User: The target is tubulin-specific chaperone A from Trichonephila clavata, and the binder is a minibinder of 86 residues. Structures and outcomes alike are computed here, and no measured affinity stands behind any of them.
Target sequence: MSKEILVVLNRKRGSVKTQLTRIKDFINNPDEKDKIKLELKMDTLKSLRIKLSDIRNEYYEVVTKESDLEPLELEILDLEDDCEDIQSSSMEKFAELSQLL
Starting binder, the first parent: NELVKKLNDIKDKILDIVLEEAESEDEARDIAAEYGDYFLDDVYDDIKSEVESEMPPEVAAQGILVVIKTLKNVYENAAVEAIKAQ

Modelled complex:
Amino acid sequence: MSKEILVVLNRKRGSVKTQLTRIKDFINNPDEKDKIKLELKMDTLKSLRIKLSDIRNEYYEVVTKESDLEPLELEILDLEDDCEDIQSSSMEKFAELSQLL
Amino acid sequence: NELVKKLNDIKDKILDIVLEEAESEDEARDIAAEYGDYFLDDVYDDIKSEVESEMPPEVAAQGILVVIKTLKNVYENAAVEAIKAQ
Repeated sequence: MSKEILVVLNRKRGSVKTQLTRIKDFINNPDEKDKIKLELKMDTLKSLRIKLSDIRNEYYEVVTKESDLEPLELEILDLEDDCEDIQSSSMEKFAELSQLL
Repeated sequence: NELVKKLNDIKDKILDIVLEEAESEDEARDIAAEYGDYFLDDVYDDIKSEVESEMPPEVAAQGILVVIKTLKNVYENAAVEAIKAQ
């Protein structure tokens, strides 16, 4: 049954990646000007960052071989970098949309 | 009507995932919250149009937020009840 935990963790990581991509696409689209929708995306980003941290910790608990863990750590680091980039871009877009009012 | 059908379809999708993946009530709620955000994004424009048709413009923005937060809570509670029933 420990293999099922790893399968679930991999699925959760994939869901986080997919949702980060949707937020990134929204922020980078200059035609998206709905401040309410941006607020909802920013709330979702906060939840995803917490979830990613939980996934990282669970990987350390489940995966014992360093050779198996290293590629997972690299994927988590890439997603954490995406979160930081998206956070900065979302704050910039929020300021832009707030200036127009 | 069409929006209600979409919201019920979203509920069914969330419950399917919860019943397959959740091992506890807390996990069921977390899964529902995550997938609620994901699936409600697809119907945001429909929700916005419905609220704007029912409320004056000056309060519609808050109405959209309230509706979305209420739906997320409905999905989370439904997920918890589904696990309790197993």
Trial 1 makes two replacements on binder helix 2, Glu27Asn and Lys48Asn. Identify their impact on the binding strength of this binder.

Advisor: Predicted binding strength decreases, by a wide margin, so the parent stays. In the parent, Glu27 forms a salt bridge with target Lys12, and Lys48 forms one with target Asp34. Asparagine is neutral and can form neither, which probably contributes. The variant has no reliably predicted pose, and the pair can't be split from this trial alone.

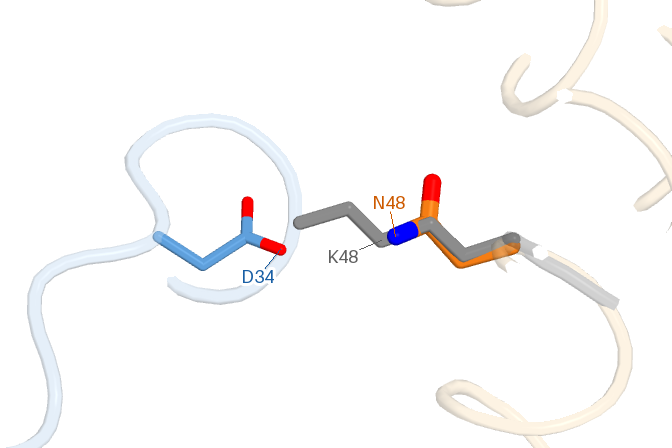
Close-up of Lys48Asn laid onto the earlier design's pose, with the old side chain gray, the new one orange and target Asp34 blue. Here and below, any dashes link polar atoms that lie close in one sampled model; the text counts only contacts that most of the models share.

User: Trial 2 is Glu27Ala alone. Does this variant hold on to the target more tightly?

Advisor: Seemingly not; its predicted grip stays similar, and the parent is kept. Alanine has no charge, so the salt bridge to target Lys12 goes, and nothing lasting replaces it. That contact seems to matter little in this parent. The result hints that Lys48Asn did much of the harm in trial 1, though alanine isn't asparagine and the hint is not proof.

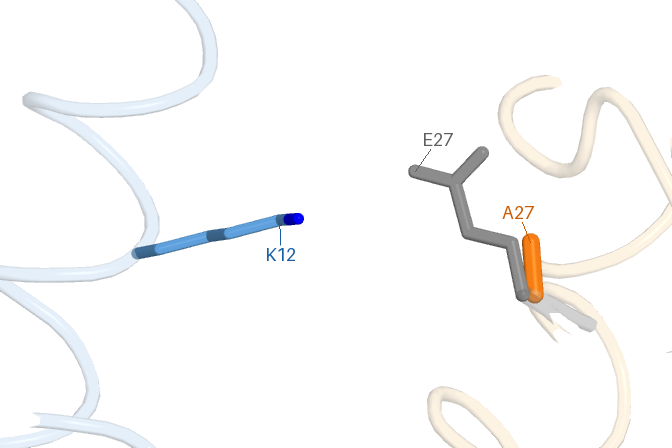
Close-up of Glu27Ala, with target Lys12 drawn.

User: Trial 3 moves to helix 3 with Ile64Trp. I'm tempted to drop it from the panel. Would that mean missing a better binder?

Advisor: No, drop it; predicted binding declines steeply. Ile64 sits at the edge of the interface, only just reaching target Ile36. Tryptophan is also largely hydrophobic but far bulkier, and the likeliest reading is that there is no room for it. The model can't place this variant with confidence, so the parent stays.

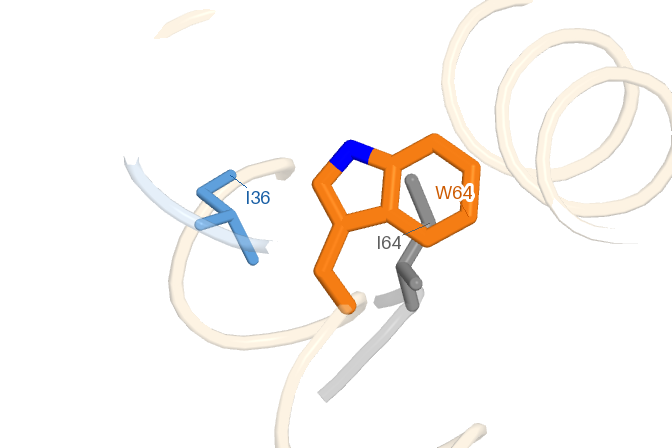
Close-up of Ile64Trp, with target Ile36 drawn.

User: Trial 4 pairs Tyr35Leu on helix 2 with Ile64Ser on helix 3. Does that make the binder–target association less stable?

Advisor: Yes, the association is predicted to become less stable, a plain loss, and the parent is unchanged. Tyr35 has no steady contact with the target, while Ile64 has its slight one with target Ile36. Serine is small and polar, so it suits a hydrophobic neighbour poorly. Still, the contacts don't show which replacement costs more, and the variant's pose is uncertain.

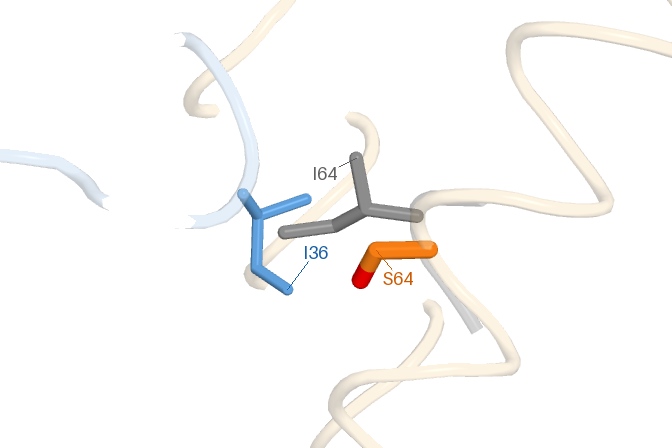
Close-up of Ile64Ser, with target Ile36 drawn.

User: Trial 5 combines Tyr44Glu and Lys48Gln, both on helix 2. What's their effect on binding to the target?

Advisor: Negative, and strongly so in the predictions; the parent stays. Tyr44 hydrogen-bonds to target Asp34 and lies against Asp34, Lys37 and Leu40, while Lys48 forms a salt bridge with the same Asp34. The pair puts a negative charge near Asp34 and removes a positive one, which likely hurts. No dependable pose comes out, and the two effects remain tangled.

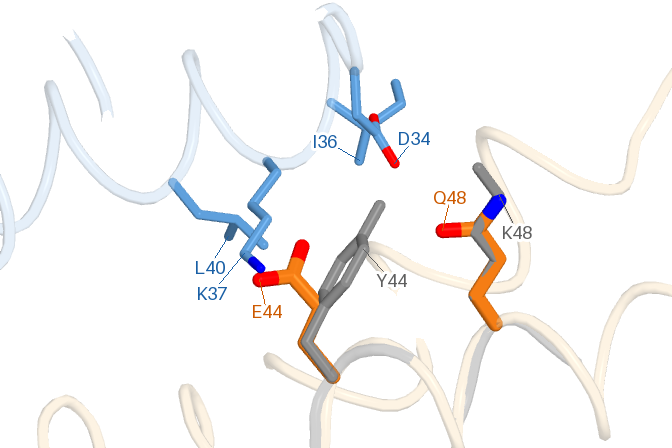
Close-up of Tyr44Glu and Lys48Gln laid onto the earlier design's pose, with target Asp34, Ile36, Lys37 and Leu40 drawn.

User: Trial 6 is Asp41Lys, again on helix 2. When you have a moment, I would like to know how it compares with the parent in its affinity for the target.

Advisor: It falls far short of the parent in predicted affinity, and the parent is kept. Asp41 forms salt bridges with target Arg22 and Lys41. Lysine reverses the charge, so attraction presumably becomes repulsion against those basic residues. The variant's placement on the target can't be trusted.

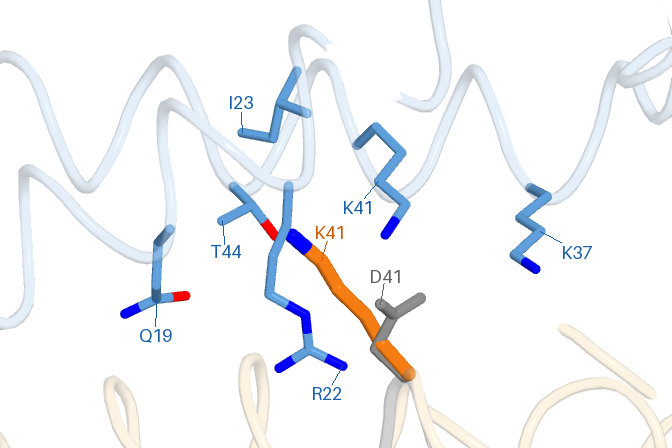
Close-up of Asp41Lys laid onto the earlier design's pose, with target Gln19, Arg22, Ile23, Lys37, Lys41 and Thr44 drawn.

User: Trial 7 is Tyr38Ile on helix 2. Identify its impact on the binding strength of this binder.

Advisor: Predicted binding strength increases, by a wide margin, and this variant becomes the parent. Tyr38 lies against target Gln19 and Arg22, and its backbone hydrogen-bonds to Arg22. Ile38 keeps only the packing on Arg22.

The gains appear elsewhere: Glu27 pairs with target Arg11, Asp30 forms a salt bridge with target Lys51, and Glu34 packs on target Gln19. In exchange, Asp42 loses its salt bridge to Arg22, and Tyr44 its packing on Leu40. Perhaps the smaller side chain lets the helix settle better, but that is an inference.

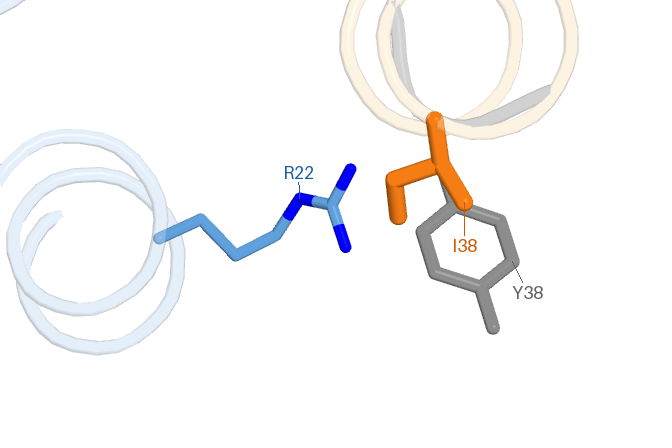
Close-up of Tyr38Ile, the old binder laid onto the new pose, with target Arg22 drawn.

User: On this Ile38 parent, trial 8 makes Val4Ile in helix 1. Does this variant hold on to the target more tightly?

Advisor: Seemingly not; its predicted grip stays similar, and the parent is unchanged. Position 4 has no steady target contact with either side chain. Swapping one aliphatic residue for a slightly larger one there gives the interface little to respond to.

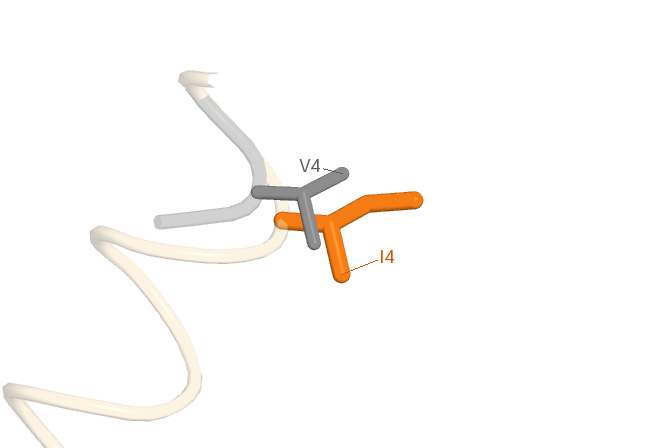
Close-up of Val4Ile, where no target residue is close enough to be drawn.

User: Trial 9 joins Tyr44Ala on helix 2 to Leu65His on helix 3. I'm tempted to drop it. Would that mean missing a better binder?

Advisor: No, drop it; predicted binding declines heavily. In this parent Tyr44 hydrogen-bonds to target Asp34 and packs on Asp34, Ile36 and Lys37, while Leu65 packs on target Ile36 and Leu40. Alanine is too small to replace the tyrosine's contacts, and histidine is more polar than the leucine it replaces. Both probably weaken the hold, in unknown shares, and no firm pose is predicted. The parent stays.

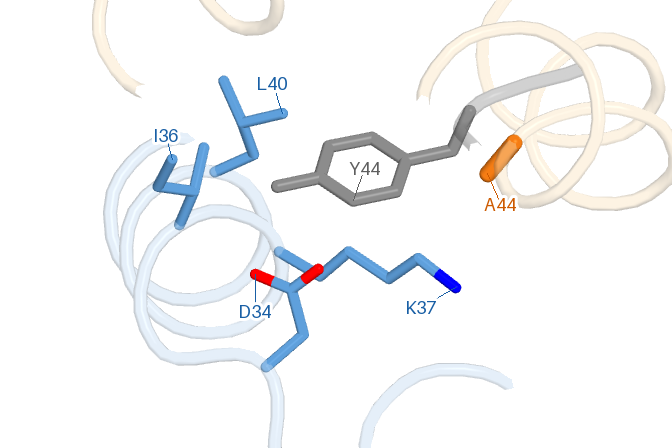
Close-up of Tyr44Ala, with target Asp34, Ile36, Lys37 and Leu40 drawn.

User: Trial 10 makes Leu7Ala in helix 1 and Ser53Lys in helix 2. Does that make the binder–target association less stable?

Advisor: No, its predicted stability is about the same, so the parent is kept. Neither position has a lasting contact with the target, before or after. Even an added positive charge at position 53 finds no steady partner, which fits the flat result.

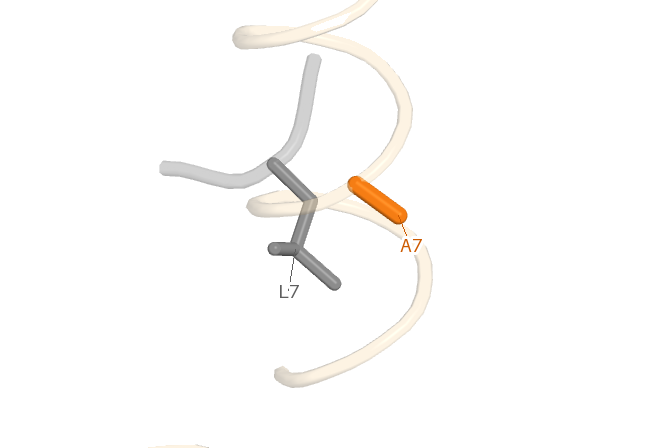
Close-up of Leu7Ala, where no target residue is close enough to be drawn.

User: Trial 11 makes three replacements on helix 2: Glu27Arg, Tyr44Trp and Lys48Glu. What's their effect on binding to the target?

Advisor: Negative, by a large predicted margin, and the parent stands. Glu27 is paired with target Arg11, and Lys48 with target Asp34. Both charges are reversed, so like now faces like, a probable source of the loss. Tryptophan keeps an aromatic ring at 44, but this trial can't say whether it would be acceptable alone. Again the pose is unreliable.

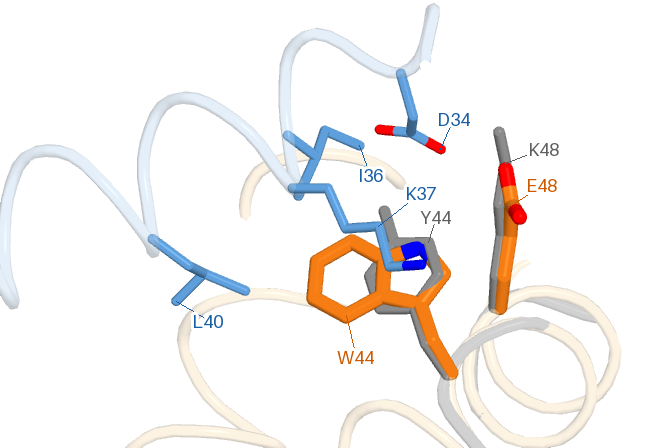
Close-up of Tyr44Trp and Lys48Glu laid onto the earlier design's pose, with target Asp34, Ile36, Lys37 and Leu40 drawn.

User: Trial 12 is Tyr44Asp by itself. How does that variant compare with the parent in its affinity for the target?

Advisor: It falls far short of the parent in predicted affinity, and nothing is carried forward. With a single replacement, the loss belongs to position 44. Aspartate gives up the aromatic ring and brings a negative charge towards target Asp34, a likely clash of charges. The model finds no convincing pose for it.

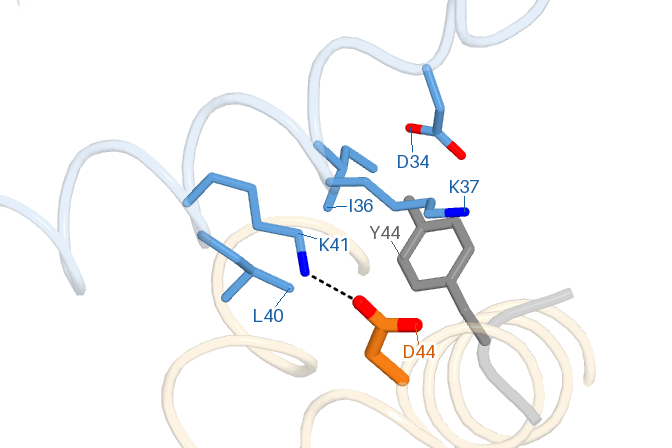
Close-up of Tyr44Asp, with target Asp34, Ile36, Lys37, Leu40 and Lys41 drawn.

User: Trial 13 combines Glu27Lys, Ile38Asp and Tyr44Phe on helix 2. Identify the impact on the binding strength of this binder.

Advisor: Predicted binding strength decreases, again by a wide margin, and the parent stays. Lys27 would face target Arg11 with a matching charge. Asp38 could in principle attract target Arg22, but gives up isoleucine's hydrophobic surface. Phe44 keeps the ring yet lacks the hydroxyl, so its side chain can't hydrogen-bond to target Asp34. Any of these may contribute; without a trustworthy pose, none can be singled out.

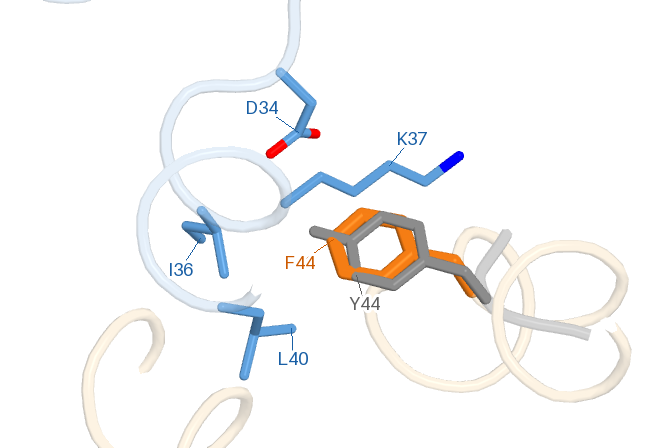
Close-up of Tyr44Phe, with target Asp34, Ile36, Lys37 and Leu40 drawn.

User: Trial 14 makes neighbouring replacements on helix 2, Asp37Glu and Ile38Trp. Does this variant hold on to the target more tightly?

Advisor: Seemingly yes; it is predicted to bind better, a plain gain, and both replacements enter the new parent. Asp37 hydrogen-bonds to target Thr44. Glu37 keeps that bond, packs on Thr44 and adds a salt bridge with target Lys41, perhaps because its side chain is longer. Trp38, like Ile38, packs on target Arg22.

Nearby, Glu34 gains a salt bridge with Arg22 while Asp41 loses its own, and Tyr44 no longer packs on Ile36. The contacts favour Glu37 as the helpful part, but the trial doesn't isolate it.

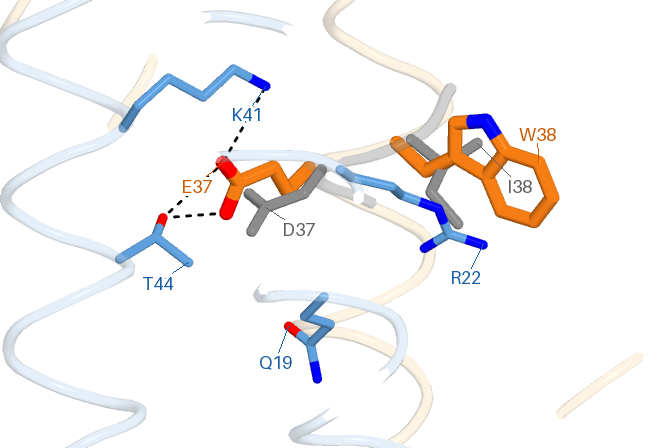
Close-up of Asp37Glu and Ile38Trp, with target Gln19, Arg22, Lys41 and Thr44 drawn.

User: On the parent with Glu37 and Trp38, trial 15 makes Lys11Tyr in helix 1. I'm tempted to drop it. Would that mean missing a better binder?

Advisor: No, it is predicted to bind about the same, and the parent is kept. Position 11 has no steady contact with the target as lysine or as tyrosine. Losing a positive charge and gaining a ring there seems to leave the interface alone.

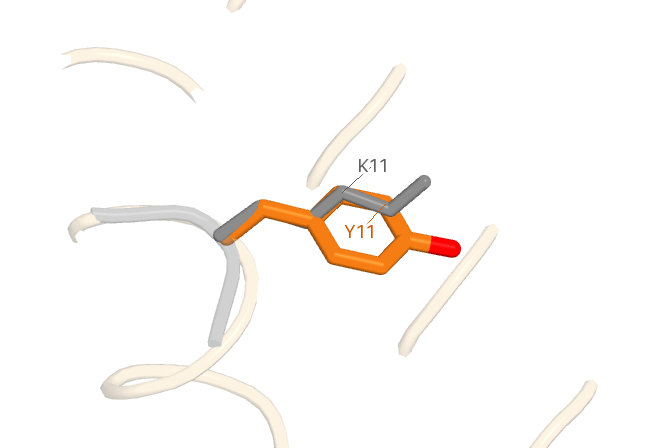
Close-up of Lys11Tyr, where no target residue is close enough to be drawn.

User: Trial 16 makes Lys5Arg and Lys11Tyr in helix 1, together with Trp38Ile in helix 2. Does that make the binder–target association less stable?

Advisor: No, the association is predicted to become more stable, a plain gain, and all three replacements are carried forward. Positions 5 and 11 still have no steady target contact. Ile38 packs on target Arg22, as Trp38 did, while Glu34 loses its salt bridge to Arg22.

The contacts therefore don't explain the gain. Lys11Tyr was neutral alone, which points towards Trp38Ile or Lys5Arg, but doesn't decide between them.

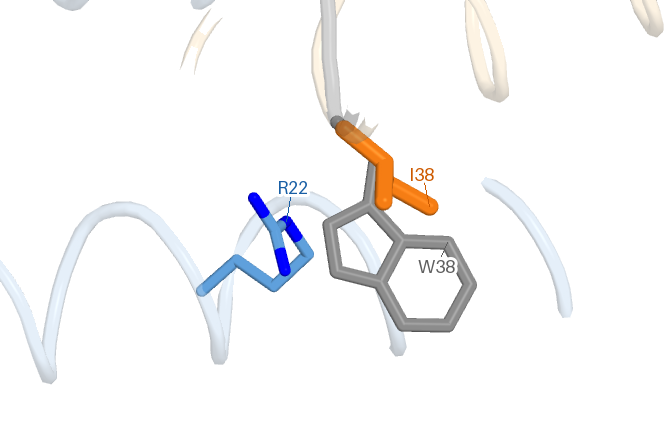
Close-up of Trp38Ile, with target Arg22 drawn.

User: Which design stands best after these trials?

Advisor: The trial 16 variant, predicted to bind far better than the start. It differs by Lys5Arg, Lys11Tyr, Asp37Glu and Tyr38Ile.
Final binder: NELVRKLNDIYDKILDIVLEEAESEDEARDIAAEYGEIFLDDVYDDIKSEVESEMPPEVAAQGILVVIKTLKNVYENAAVEAIKAQ

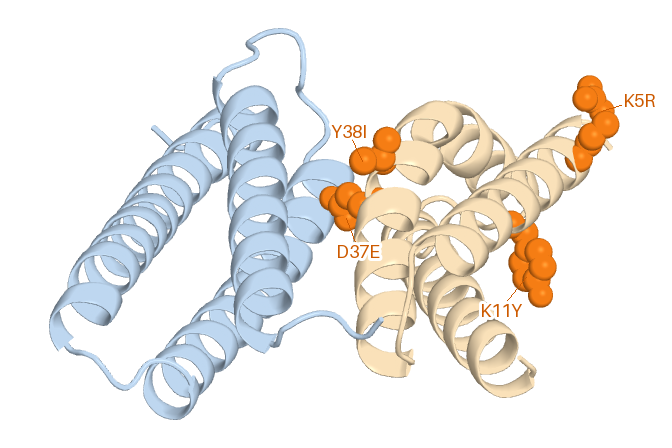
The whole final complex, with the target pale blue, the binder pale orange and the side chains that differ from the start shown as orange spheres.

User: What does this target want from a binder?

Advisor: The predictions favor an acidic helix 2 against the target's basic face. In the final model, Asp26, Glu27, Asp30, Glu37 and Asp41 pair with target Lys12, Arg11, Lys51, Lys41, and Arg22 with Lys41, respectively. Asp41 is the clearest case, since lysine there is heavily penalized. Glu27 is less certain: alanine cost little in the starting design, before the Arg11 pairing appeared. Glutamate at 37 looks useful, though it was tried only alongside Ile38Trp.

Around target Asp34 the needs reverse. Keep Tyr44, which combines a ring with a hydrogen bond; aspartate alone fails badly there, and every other substitute tried came in a losing combination. Keep Lys48 for its positive charge, though its replacements were never tested alone.

At 38, choose isoleucine over tyrosine. Tryptophan is tolerated beside Glu37, but the better design that followed has isoleucine again.

Helix 3 should offer modest hydrophobic side chains: Ala61, Ile64, Leu65 and Ile68 meet target Ile36 and Leu40. Avoid tryptophan at 64, and treat serine there and histidine at 65 with suspicion, since each was tried only in a pair. Changes at 4, 7, 11 and 53, away from the target, are predicted to matter little.